The target, a DUF5615 domain-containing protein: MNRILMDQGLPRGAVRNLSEEGWDVVHTGGIGLSRASDREIINYARQENRIIITLDADFHAILAVENAQTPSVVRIRQEGLKADKLADLIKKIWPRIQAQLETGALVTVTEQSIRVRNIPLMDPD

The starting binder, a nanobody (VHH): QWQLVESGGGLVQAGGSLRLSCTASGFTFSSRVMGWYRQTAGNEREWVALISTRGNSFYADSVKGRFTISRDNAKNTVYLQMNSLKPEDTAVYYCTAMNPKLADEASAYWGQGTPVTVSS

The site centred on a target stretch from His27 to Ala36, flanked by Arg12 and by a helix carrying Glu40, Tyr44, Gln47 and Glu48. The nanobody's CDR2 met that helix, its CDR3 reached Arg12 and the central stretch, and its framework added contacts such as a salt bridge from Glu44 to target Arg35. Numbering here is sequential along each chain and follows no antibody scheme.

All structures and outcomes were computed, and none was measured. A script made each variant from the best design so far, called the reference.

As a result of p.Tyr59Trp in CDR2, predicted affinity increased. Both the tyrosine and the larger tryptophan only grazed target Glu40, so the contacts did not explain the gain. Trp59 was carried into the new reference.

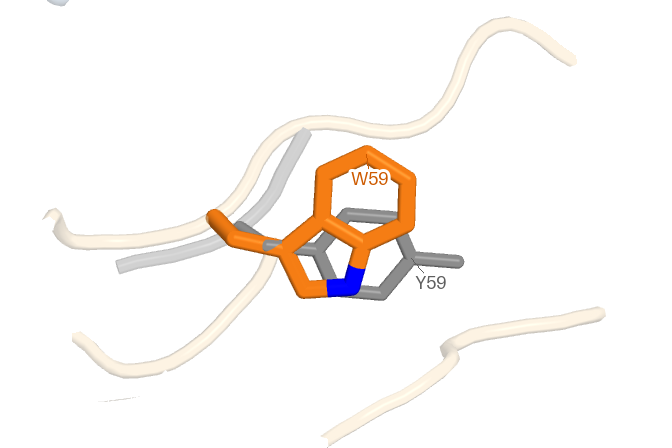
The p.Tyr59Trp swap, old side chain gray and new one orange, with no target residue (blue in other close-ups) near enough to draw. Here and below, any dashes link polar atoms that lie close in one sampled model; the discussion ignores those that don't recur across predictions.

The CDR2 swap p.Asn56Ser was predicted to render the binder far less potent than the reference. Asn56 had hydrogen-bonded to target Glu48 and the backbone of target Gln47, whereas the serine variant could not be placed reliably. Serine was probably too short to bridge both partners as the amide did. Asn56 stayed.

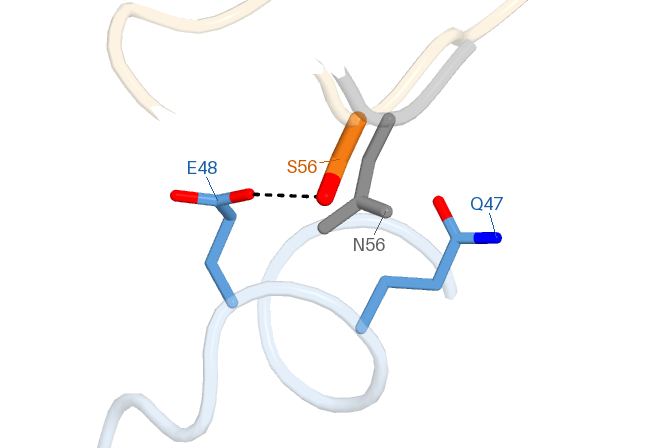
The p.Asn56Ser swap beside target Gln47 and Glu48.

Next came p.Ala103Leu in CDR3: modelled binding deteriorated sharply. Ala103 had nestled against target Arg12, Val15 and His27, with its backbone hydrogen-bonded to that arginine. With leucine, no dependable complex emerged, suggesting little room for a branched side chain. The swap was dropped.

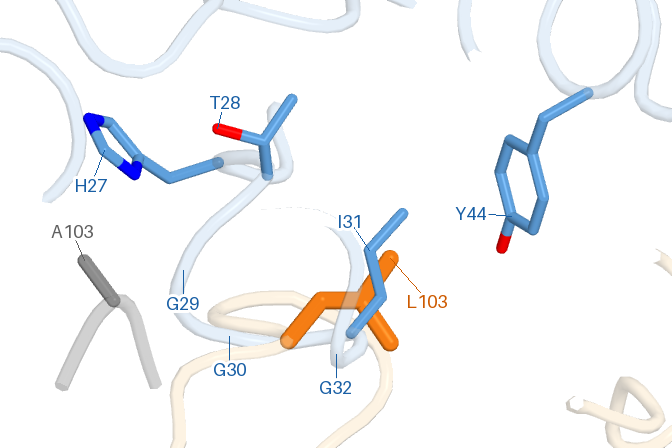
The p.Ala103Leu variant laid onto the earlier design's pose, with target His27 through Gly32 and Tyr44.

Together, p.Ser52Phe and p.Arg54Lys in CDR2 made predicted binding much weaker. Ser52 had hydrogen-bonded to target Glu48, and Arg54 to that residue's backbone, despite lying near the like-charged target Arg3. The variant's placement was uncertain. Trading a small hydroxyl for a bulky ring plausibly hurt, but lysine could also have contributed. Neither was kept.

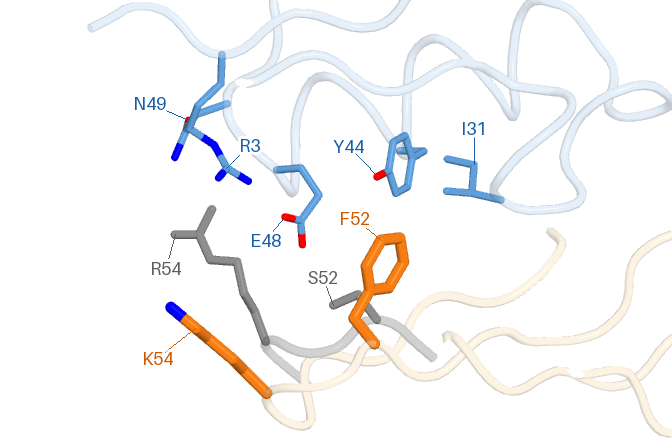
The p.Ser52Phe and p.Arg54Lys swaps near target Arg3, Tyr44 and Glu48.

The CDR3 variant with p.Ala103Glu and p.Glu105Tyr was expected to be far less able to bind. Besides Ala103's snug fit, the reference had Glu105 hydrogen-bonded to target Ser34 and, backbone to backbone, to target Gly29. The variant found no convincing position, perhaps because added bulk at either site disturbed the loop. Both swaps were discarded.

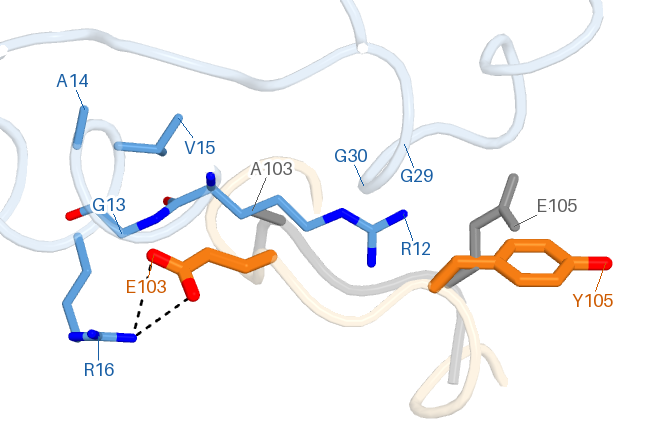
The p.Ala103Glu and p.Glu105Tyr swaps near target Arg12, Val15 and Gly29.

With p.Met98Phe in CDR3, the modelled binder gripped the target better. Methionine had rested on target Ile31 and Gly32, and phenylalanine extended that contact to Gly30. Glycines leave their backbone exposed, which likely suited a flat ring. Binder Val33 also gained contact with target Ile31, as did binder Arg54 with target Arg3. This variant became the reference.

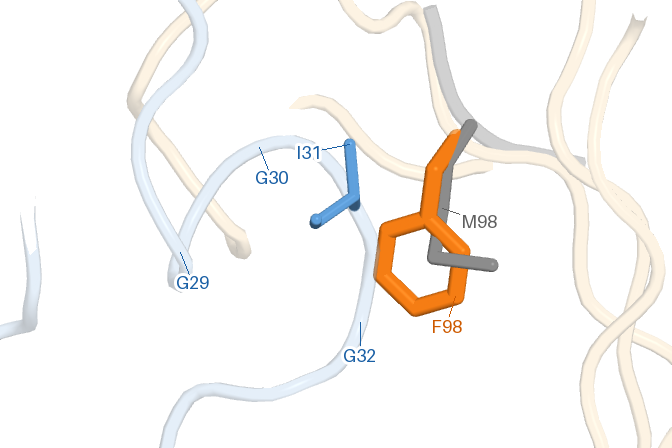
The p.Met98Phe swap beside target Gly29, Gly30, Ile31 and Gly32.

When p.Ala103Leu was tried on this new reference, computed affinity fell steeply. Alanine had still touched target Arg12, Val15 and His27, now with a backbone hydrogen bond to target Gly30. Leucine again left the complex unresolved, so Phe98 had apparently not relieved the crowding. Ala103 remained.

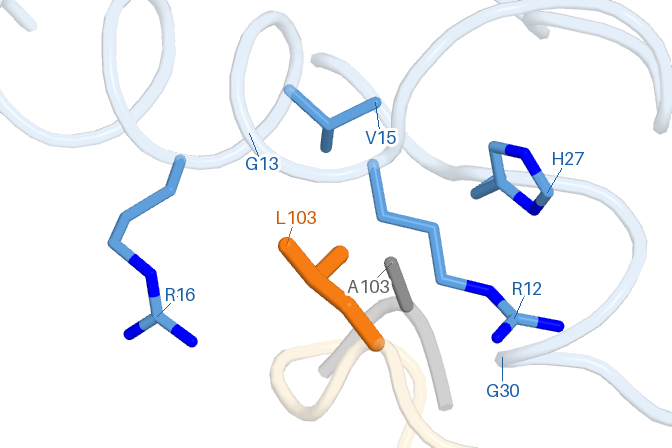
The p.Ala103Leu swap among target Arg12, Val15, His27 and Gly30.

The pair p.Leu50Val in CDR2 and p.Asn99Asp in CDR3 was predicted to render the binder far more potent. Leu50 had leaned on target Gly32 and Leu33, while the smaller valine kept only Gly32. Binder position 99 merely brushed target Gly30 before and after. These contacts did not account for the gain, and neither swap could be credited alone. Both entered the reference.

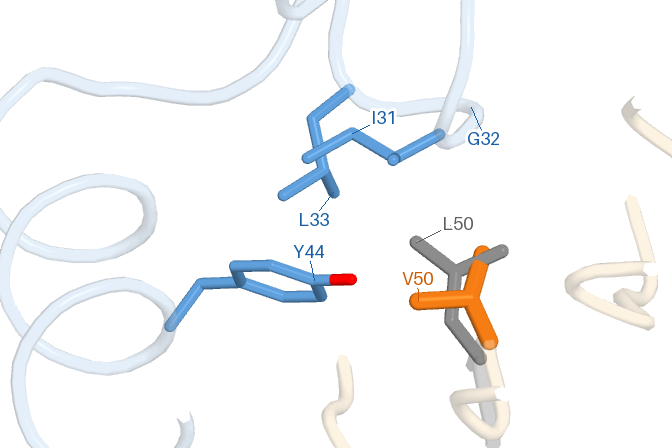
The p.Leu50Val swap beside target Ile31, Gly32, Leu33 and Tyr44.

Then came p.Ala103Leu with p.Glu105Asp: computed binding deteriorated versus the reference. This time leucine could be placed, against target Arg12, Val15 and Arg16, but without alanine's contact with target His27. The shorter Asp105 lost glutamate's hydrogen bonds to target Gly29 and Ser34, hinting that charge could not replace reach. Either loss might have mattered, and the pair was set aside.

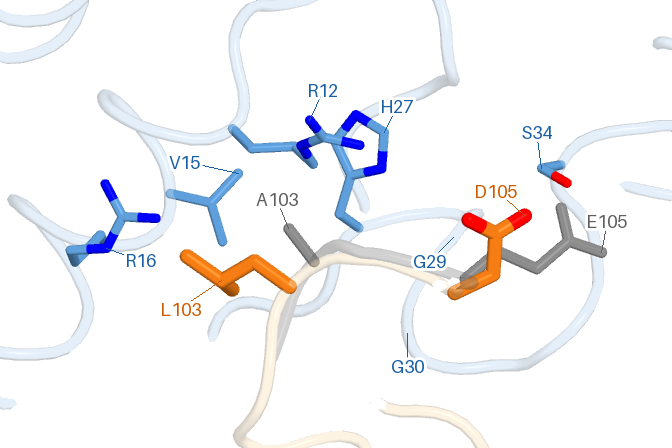
The p.Ala103Leu and p.Glu105Asp swaps near target Arg12, Arg16, His27, Gly29 and Ser34.

Combining p.Phe58Trp in CDR2 with p.Phe98Leu made modelled binding much weaker. Phe58 had lain along the target helix at Asn43, Tyr44, Gln47 and Glu48, while Phe98 covered target Gly30 to Gly32. No trustworthy arrangement was found for the variant. Tryptophan may have been too large, or leucine a poor substitute for a flat face. Both phenylalanines stayed.

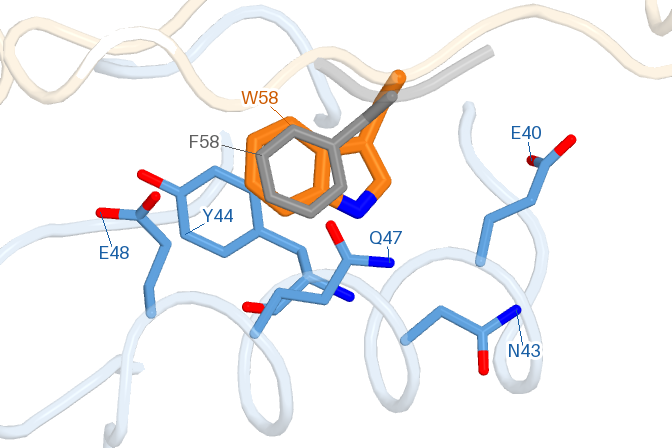
The p.Phe58Trp swap beside target Glu40, Asn43, Tyr44, Gln47 and Glu48.

The variant with p.Ser52Asn and p.Phe98Thr was expected to be less able to bind. Asn52 kept serine's hydrogen bond to target Glu48 and added one to target Tyr44. Thr98 exchanged the ring's packing for a hydrogen bond to the backbone of target Gly30.

Among other shifts, binder Arg54 traded its bond to the backbone of target Glu48 for a salt bridge, while binder Trp47 and Asn56 lost hydrogen bonds to target Glu40 and Gln47, respectively. The new contacts apparently did not repay the losses, and the reference stood.

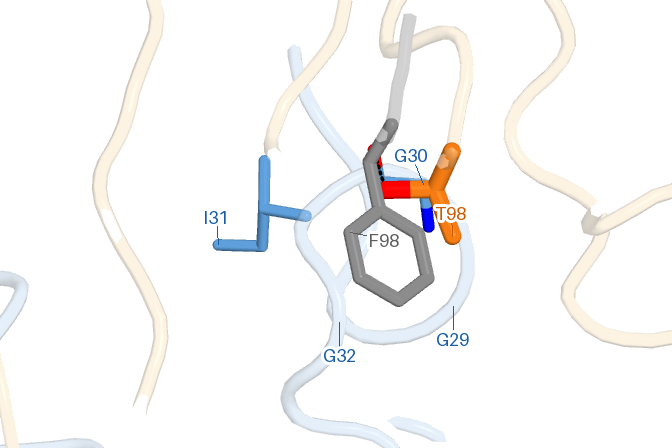
The p.Phe98Thr swap beside target Gly29 through Gly32.

With p.Phe98Met alone, the binder's predicted grip worsened. Methionine still reached target Ile31 and Gly32 but gave up Gly30. This reversal isolated position 98 and supported the idea that the ring's broader coverage mattered. Phe98 was retained.

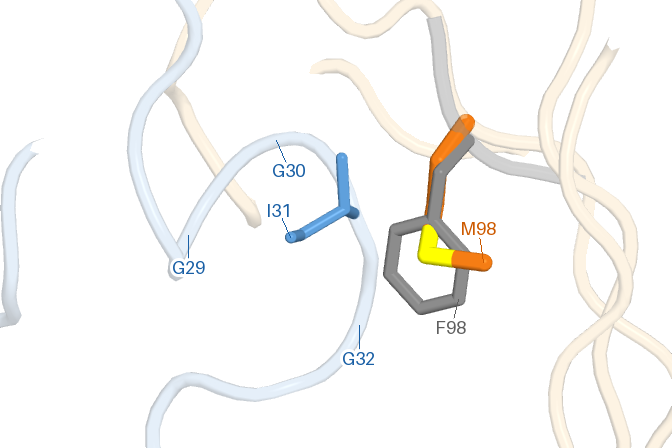
The p.Phe98Met swap beside target Gly29 through Gly32.

After p.Ala103Ser, computed affinity roughly held. Serine kept alanine's contacts with target Arg12 and His27, lost target Val15, and hydrogen-bonded through its backbone to that arginine. The backbone of binder Arg45 also gained a bond to target Arg35. A small polar residue seemed tolerable, but without a clear advantage it was not adopted.

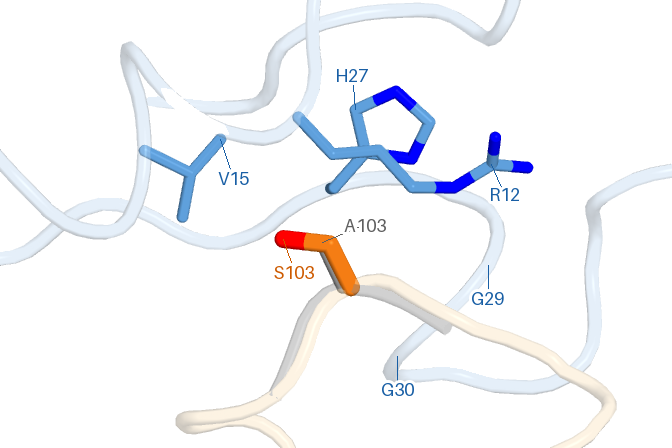
The p.Ala103Ser swap among target Arg12, Val15 and His27.

The CDR3 swap p.Leu102Ser was predicted to leave the binder about equally potent. Both residues only skimmed target Gly30, so this side chain probably contributed little. Binder Glu105 lost its backbone hydrogen bond to target Gly29 without evident cost. The reference was unchanged.

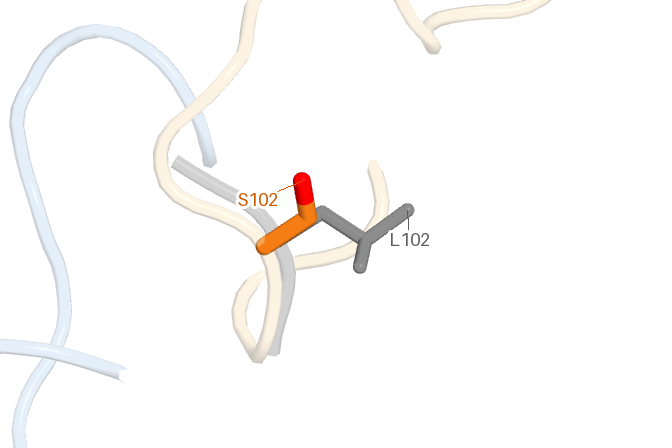
The p.Leu102Ser swap, with no target residue near enough to draw.

Also in CDR3 came p.Lys101Trp with p.Asp104Ser: modelled binding deteriorated greatly. Lys101 had scarcely met target Val15, and tryptophan made only glancing contact with target Asp24 and Val25. Ser104 lost aspartate's salt bridge to target Arg12, and binder Phe58 slipped off target Asn43. The missing charge pair was the likelier cause, though it was not tested alone. Neither swap was kept.

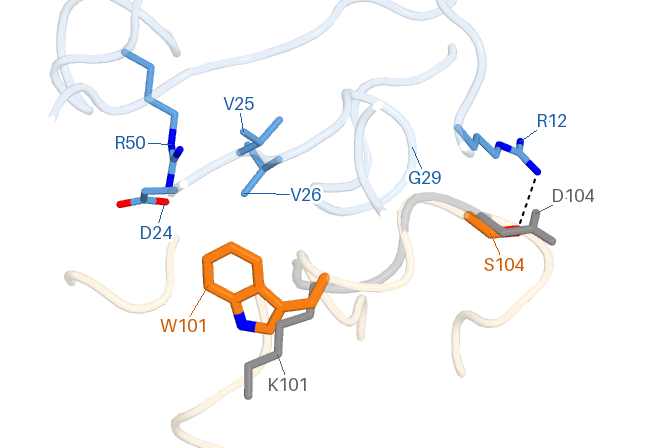
The p.Lys101Trp and p.Asp104Ser swaps near target Arg12, Asp24, Val25 and Gly29.

The best design overall carried p.Leu50Val, p.Tyr59Trp, p.Met98Phe and p.Asn99Asp. It was predicted to bind far better than the start, with a confidently modelled interface.

Its sequence: QWQLVESGGGLVQAGGSLRLSCTASGFTFSSRVMGWYRQTAGNEREWVAVISTRGNSFWADSVKGRFTISRDNAKNTVYLQMNSLKPEDTAVYYCTAFDPKLADEASAYWGQGTPVTVSS

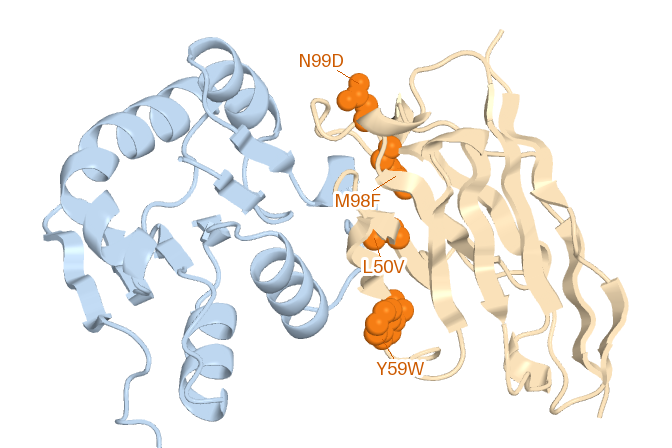
The final complex, target pale blue and binder pale orange, with side chains that differ from the start as orange spheres.

For this target, the predictions favored a flat aromatic at binder position 98, covering target Gly30 to Gly32, and a small residue, alanine or serine, at 103. They also favored keeping the binder's acidic Asp104 opposite target Arg12 and its long Glu105 opposite target Ser34. Along the target helix, they favored polar binder residues Ser52, Arg54 and Asn56 around target Glu48, with binder Phe58 lying alongside. Of these acidic and helix-facing residues, only Asn56 was tested alone. Binder Trp59 and the Val50 and Asp99 pair were favored for reasons the contacts did not reveal.

The binder changes to avoid, by these predictions, were adding bulk at 103, shortening Asn56 and giving up the ring at 98. Paired swaps also cautioned against larger rings at 52 and 58, and against removing the charge at 104.